# Minibinder swaps against cyclic pyranopterin monophosphate synthase

The target was cyclic pyranopterin monophosphate synthase, an enzyme of molybdenum cofactor biosynthesis. Its site comprised a loop from glutamate 50 to proline 55, the helix that follows, and a nearby strand.

Target sequence: MSKLSHIDKGNRPTMVDVSHKKATDRTAHARTLVEFPADVASRFSGGDIETAKGPVFVTAIIAGVMAAKRTHELIPFCHPLGLDNCNITIELDEKKRVVIDCHCKVHHRTGVEMEALTGASVAALTVYDMCKALSHEITISQTRLISKTGGKHEYHDDSA

Starting 78-residue binder: SEEERRKRRLLRRMRRFLRDLRNYRFNDSQDVKDIIKVIESEIRLIENGTTEASVEQEERMLELAKRLFADEVEEQRR

In silico complex, binder last:
């Protein structure tokens, strides 16, 4: 038991064994799913979805990357970060669900999990918007952080 | 008609932007590749008359793509 911080003359705090934020290479990976009714989903092939408004997956990737880079404009307590990398992939899984993965990287004193979550989320909204003529029953689900690295504590969702 | 003129101007702007993307020194970045794919697809849909996007929606898409490209150019200057 030590309840005392390190205190020197003048009753000022001195160095304690503190976690301190230093600029490191930090990553985050977020995922979300977009699901369609089975009768609609059964018509999807393994490639991009083409609509009369354009190609769905690549359009959603563009939107998601833009959103990740501008997370600080949307989430009030996020500060601007200069992302070193933002990569979004969108693929159909074996169950014909649209799986969106957003990976962000930065060299900074704070993590990028909000940027990854924002990128995945806006990509999902773009898929929804471009596909809404196909069904009223499209769902966006399971938006979550999969992993983060480079900070004081690392995280990985082992169920991913 | 005025709508046809607006559409022709949009196509010219898209083609000019596509040339800029293809001539960009770092056009192998994934962002630039993705923008090229989208602009090429939208041009085809507009020319074929099969687009359901309005001219205004296509103009907004073009401006979004230009913003992403501007971000890429700024990043490479660093």

All structures and binding outcomes here were computed, not measured. Each design was made from, and compared with, the best one so far, called the template. Residues belong to the binder unless marked as the target's.

## The third helix and its neighbors

The first design swapped Arg67 to Asp. Arg67 had packed on target Met66, close to the like charge of target Arg70. The predicted effect on binding was severely detrimental, and no reliable pose emerged. Arginine's long aliphatic stem may have mattered more than relieving the repulsion.

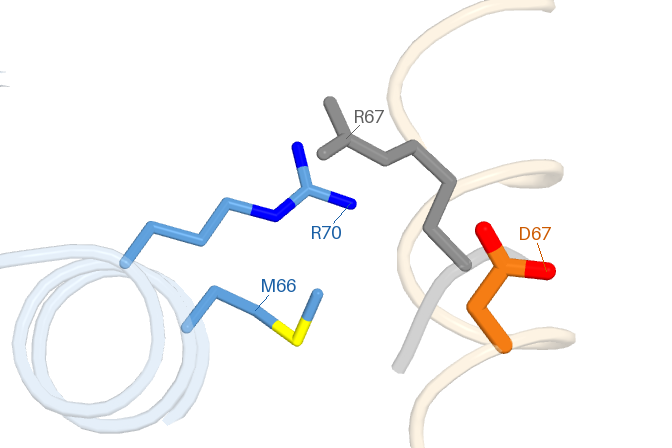
Arg67 to Asp near target Met66 and Arg70, with the old side chain gray, the new one orange and target residues blue. These views use one predicted model apiece and draw its polar contacts as dashes; the text follows the consensus of the predictions, so the two can differ.

Thr51 to Leu and Glu52 to Trp were combined with Arg67 to Phe. The first two residues had hydrogen-bonded to the backbone of target Ala52, while Arg67 lay on target Met66. These swaps were predicted to hinder binding greatly. The binder could not be placed with confidence, leaving the cause unclear.

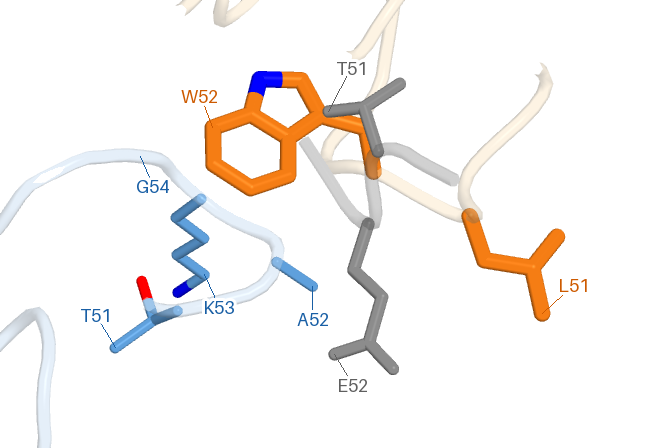
Glu52 to Trp and Thr51 to Leu, overlaid on the template's pose beside target Thr51, Ala52, Lys53 and Gly54.

Next came Leu45 to Ile, Leu68 to Ile and Glu75 to Lys. Leu45 had grazed the target loop, Leu68 had packed on target Ile62 and Met66, and Glu75 had paired with target Lys69. The predicted verdict was an impaired binder. Ile45 met target Lys53, Ile68 kept both partners, and Lys75 only brushed target Asp84. Asp71 lost its salt bridge to target Arg70, which may have contributed.

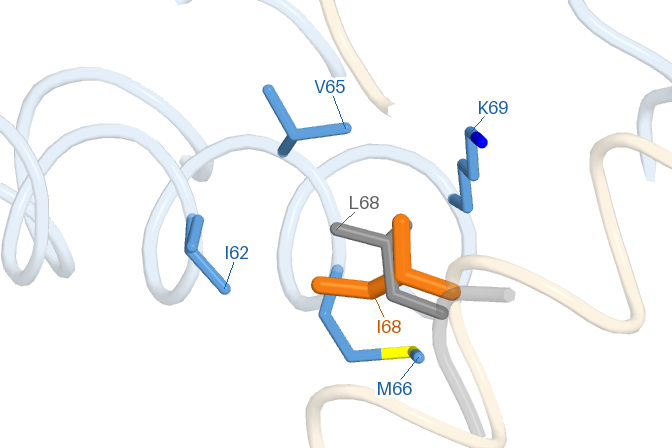
Leu68 to Ile among target Ile62, Val65, Met66 and Lys69.

Glu75 to Lys was then tried alone, giving up the salt bridge to target Lys69. The complex was predicted to form much more readily, and this design became the template. Lys75 hydrogen-bonded to the backbone of target Asp84, although Met61 left target Thr59. Lysine's reach and hydrogen-bond donor probably suited that strand. The previous setback thus seemed to involve one or both isoleucines.

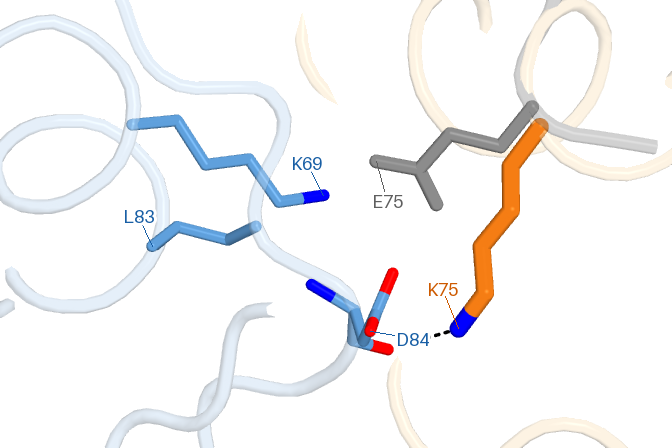
Glu75 to Lys near target Lys69, Leu83 and Asp84.

## The central helical face

Asp34 to Leu, Ser41 to Gln and Glu52 to Gln altered residues resting on target Val58, Pro55 and Ala52, respectively. Their modelled effect was detrimental. The pose shifted: Leu34 moved to target Ile61, the loop's hydrogen bonds to target Ala52 disappeared, and Val38 and Arg67 lost helix contacts. New packing on target Gly54 and Pro55 apparently did not compensate.

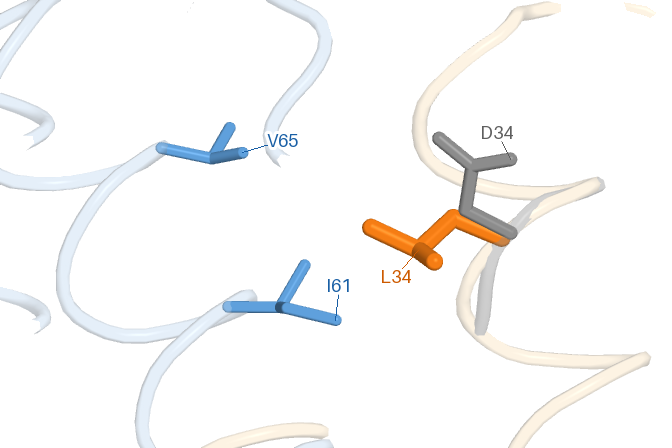
Asp34 to Leu near target Ile61 and Val65, with the old binder overlaid on the new pose.

Another design carried Ile35 to Val, Glu42 to Gln and Leu64 to Ile. Ile35 had packed on target Ile62, Glu42 had skimmed the target loop, and Leu64 had packed on target Met66. The set was predicted to be binding-neutral and was not kept. Val35 held its contact, Gln42 hydrogen-bonded to the backbone of target Lys53, and Ile64 loosened, so gains and losses may have cancelled.

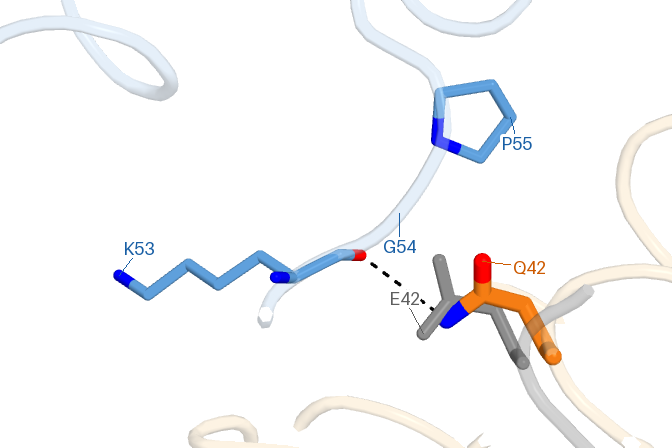
Glu42 to Gln beside target Lys53, Gly54 and Pro55.

Met61 to Tyr replaced a residue with no steady target contact in this template. The computed verdict was a badly impaired binder. Tyr61 both packed on and hydrogen-bonded to target Thr59, so the contacts did not explain the drop. A rigid ring may have fitted less comfortably than flexible methionine.

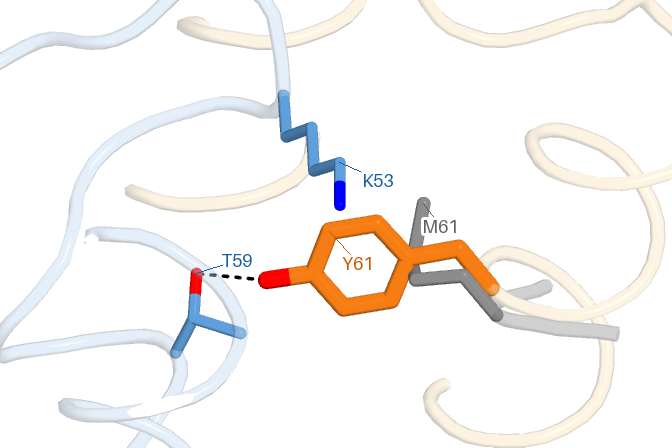
Met61 to Tyr near target Lys53 and Thr59.

Asp34 to Glu, Glu42 to Asp and Asp71 to Glu changed side-chain length while preserving charge. Asp34 had touched target Val58, Glu42 had grazed the target loop, and Asp71 had packed on target Lys69 and paired with target Arg70. The complex was predicted to form far less readily. Yet Glu71 bridged both basic residues, and Glu34 added target Ile61. These richer contacts gave no explanation for the loss.

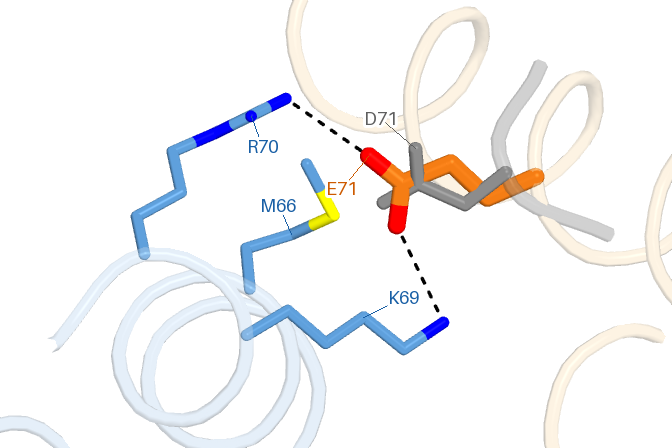
Asp71 to Glu with target Met66, Lys69 and Arg70.

Lys7 to Arg, Asp34 to Asn and Gln57 to Glu followed. Lys7 had no lasting target contact, Asp34 lay on target Val58, and Gln57 just reached target Lys53. The predicted effect was favorable, and all three entered the template. Arg7 stayed clear, Asn34 added packing on target Ile62, and Glu57 formed a salt bridge with target Lys53. Both the ion pair and the removal of charge beside a hydrophobic patch could have helped.

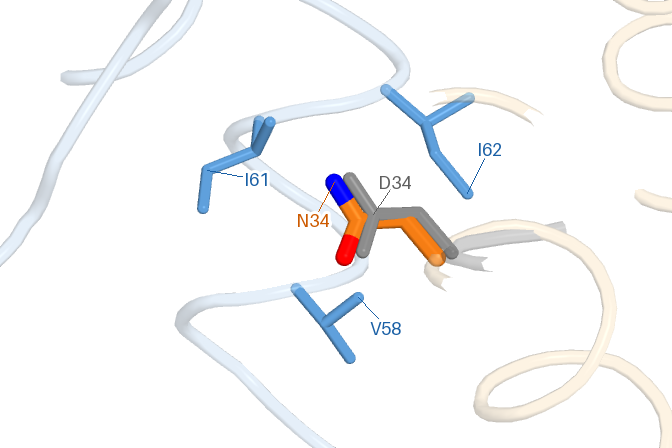
Asp34 to Asn against target Val58, Ile61 and Ile62.

## The loop and second helix

Thr51 to Ser trimmed a residue that hydrogen-bonded to the backbone of target Ala52. The swap was binding-neutral in the model, and the template stayed. Ser51 made only glancing contact, suggesting that this bond was dispensable.

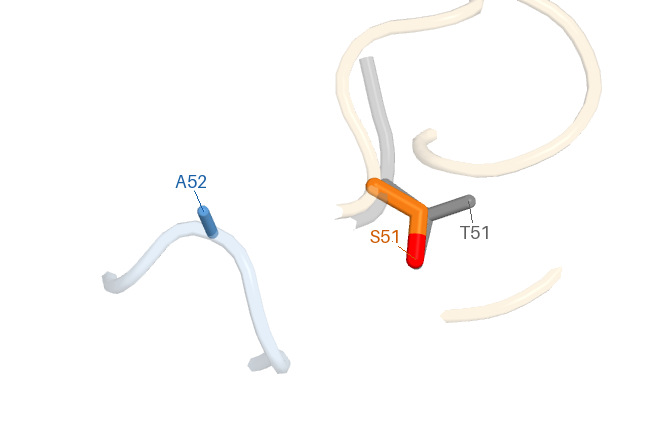
Thr51 to Ser beside target Ala52.

Asp31 to Trp, Val38 to Phe and Glu52 to Asp came together. Asp31 had brushed target Val65 and Lys69, Val38 had packed on target Val58 and Ile62, and Glu52 had bonded backbone to backbone with target Ala52. The prediction was a heavily impaired binder. Asp52 kept that bond and both rings found packing, but Asn34 and Ile35 lost target Ile62. The aromatics may have crowded out their neighbors.

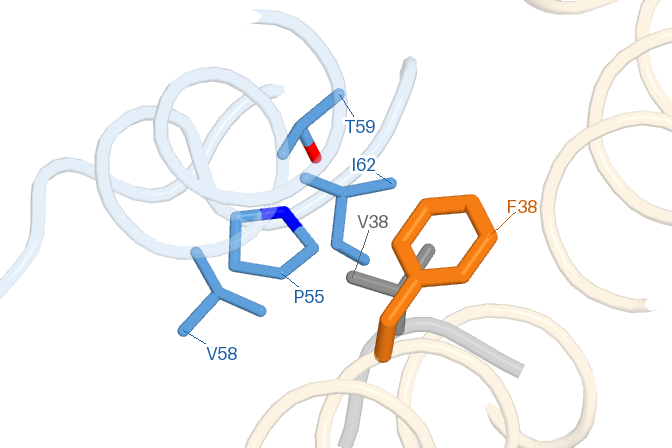
Val38 to Phe among target Pro55, Val58, Thr59 and Ile62.

Glu57 to Met replaced the salt-bridge partner of target Lys53. The complex was expected to form less readily. Met57 found no stable contact, and Asp71 came off target Lys69. The result supported a useful role for the ion pair in this template.

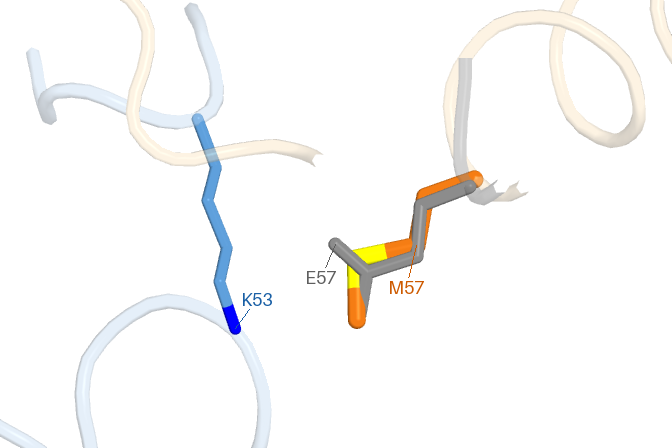
Glu57 to Met near target Lys53.

Ser41 to Leu, Glu42 to Leu and Glu52 to Val made the surface facing the target loop more hydrophobic. Ser41 had rested on target Pro55, Glu42 had lain nearby, and Glu52 had held target Ala52. The computed effect was strongly detrimental. Leu41 and Val52 gained packing, and Arg44 paired with target Glu50, but Arg67 and Asp71 lost their hold on the target helix. Extra bulk at one end may have levered the other away.

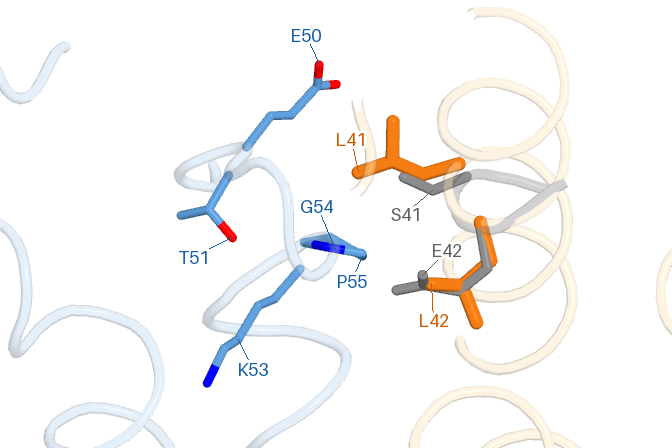
Ser41 to Leu and Glu42 to Leu beside target Glu50, Thr51, Lys53, Gly54 and Pro55.

Glu42 to Arg reversed a charge lying loosely against target Lys53, Gly54 and Pro55. This was predicted to hinder binding. Arg42 hydrogen-bonded to the backbone of target Lys53, but Asn34 and Ile35 lost target Ile62, and Thr51 lost its hydrogen bond. Reaching that backbone with a long cation may have disturbed the fit.

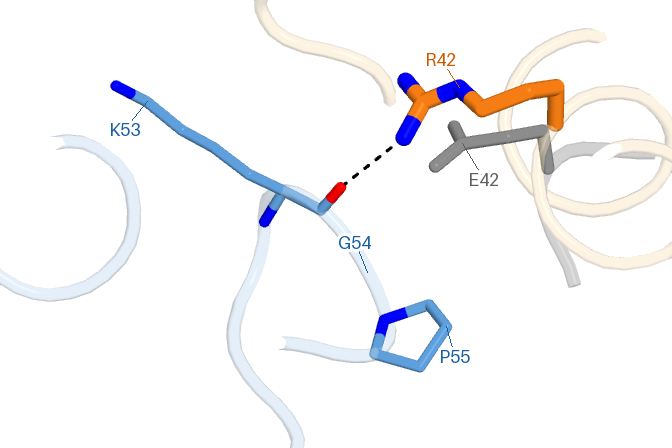
Glu42 to Arg beside target Lys53, Gly54 and Pro55.

Glu52 to Thr changed the residue that packed on target Ala52 and bonded to its backbone. The modelled verdict was an equivalent binder, which was not adopted. Thr52 preserved both contacts, although Leu64 and Arg67 slipped off target Met66. A main-chain bond presumably did not need glutamate.

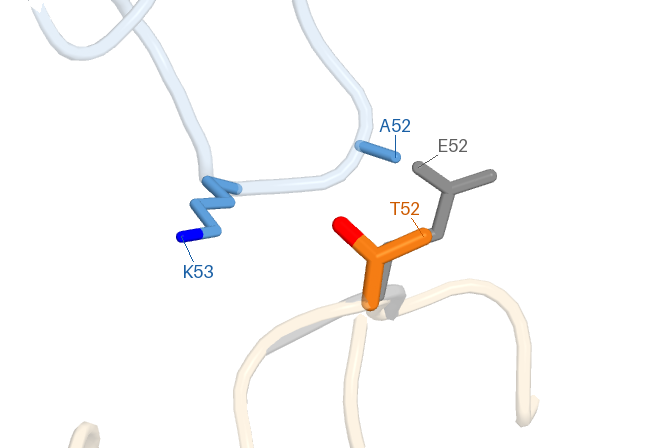
Glu52 to Thr beside target Ala52 and Lys53.

Thr50 to Gln, Thr51 to Tyr and Arg67 to Tyr were tested jointly. Thr50 had grazed target Ala52, Thr51 had bonded to its backbone, and Arg67 had packed on target Met66. The complex was predicted to form much less readily and had no dependable pose. Losing Arg67 was a plausible cause, since its other replacements had ended likewise, but the loop swaps could have shared the blame.

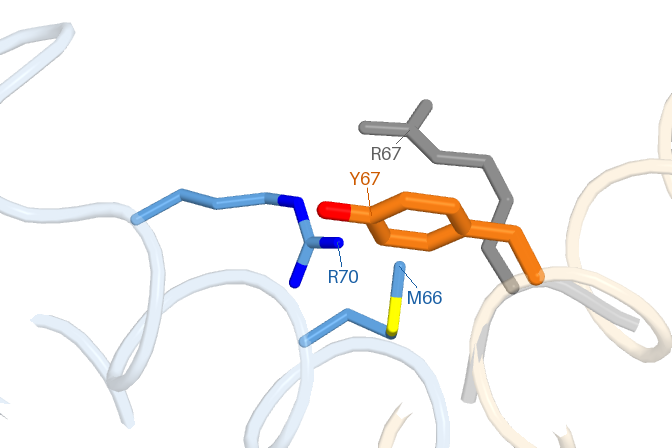
Arg67 to Tyr, overlaid on the template's pose near target Met66 and Arg70.

Val38 to Ser was combined with Thr51 to Ser and Glu52 to Tyr. Val38 had sat on target Val58 and Ile62, and the loop pair on target Ala52. The predicted effect was highly detrimental. Tyr52 kept the backbone bond, but both serines made scant contact, and Asn34 lost its packing. Since Ser51 alone had been tolerated, losing valine's hydrophobic surface was the likeliest cause, though Tyr52 was not ruled out.

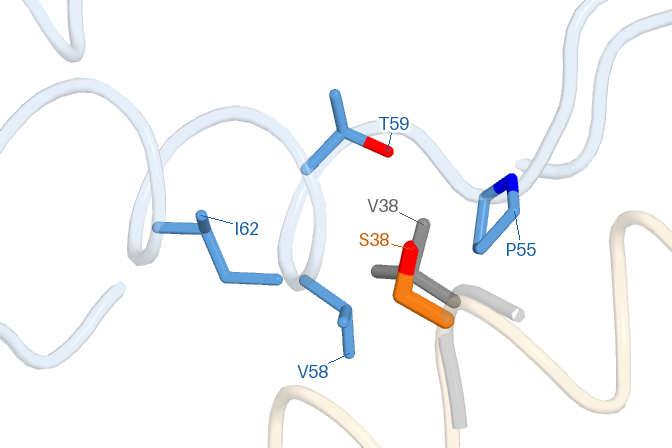
Val38 to Ser facing target Pro55, Val58, Thr59 and Ile62.

Lys37 to Ile, Glu42 to Asn and Ala53 to Leu made up another design. Lys37 had packed on target Val58, while Glu42 and Ala53 had only skimmed the target loop. These swaps were predicted to help binding and were kept. Ile37 stayed on target Val58, Asn42 remained peripheral, Leu53 packed on target Lys53, and Leu45 gained target Ala52. Better nonpolar packing may have outweighed the losses, which included Glu57's salt bridge and Ile35's contact.

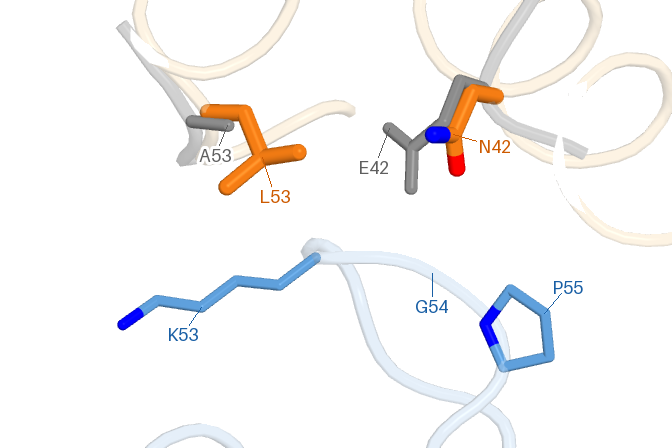
Glu42 to Asn and Ala53 to Leu beside target Lys53, Gly54 and Pro55.

## The interface as a whole

That last design was the best overall, with a confidently modelled interface and far better predicted binding than the start. It carried Arg7, Asn34, Ile37, Asn42, Leu53, Glu57 and Lys75.

Final binder: SEEERRRRRLLRRMRRFLRDLRNYRFNDSQDVKNIIIVIESNIRLIENGTTELSVEEEERMLELAKRLFADEVEKQRR

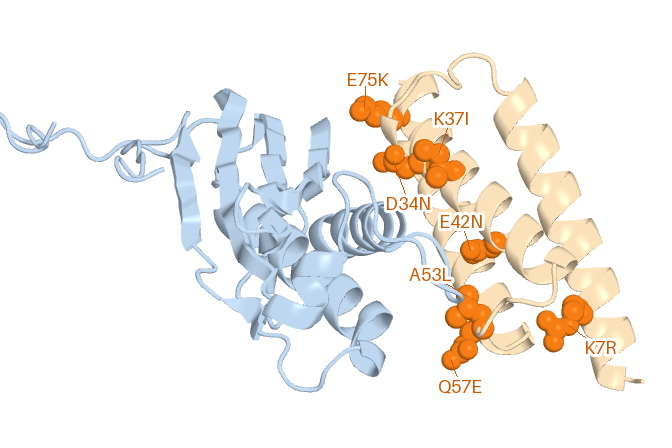
The final complex, with the target pale blue, the binder pale orange and side chains that differ from the start as orange spheres.

The predictions favored covering target Val58, Thr59, Ile62 and Met66 with aliphatic side chains: Ile37, Val38, Met61, Leu64 and Leu68, edged by neutral Asn34 and the stem of Arg67. At the basic end of that helix, they favored Asp71 near target Lys69 and Arg70, with Lys75 reaching the backbone of target Asp84.

At the target loop, the preferred designs kept small Ser41 on target Pro55 and a backbone bond from position 52, as Glu or Thr, to target Ala52. Target Lys53 accepted either a salt bridge from Glu57 or packing from Leu53.

The predictions argued against replacing Arg67, putting Arg at 42, resizing Val38, or adding aromatics, although several of these warnings rested on combined swaps. Extra contacts often accompanied worse predicted binding, so the safer course appeared to be modest swaps that preserved the fit at both loop and helix.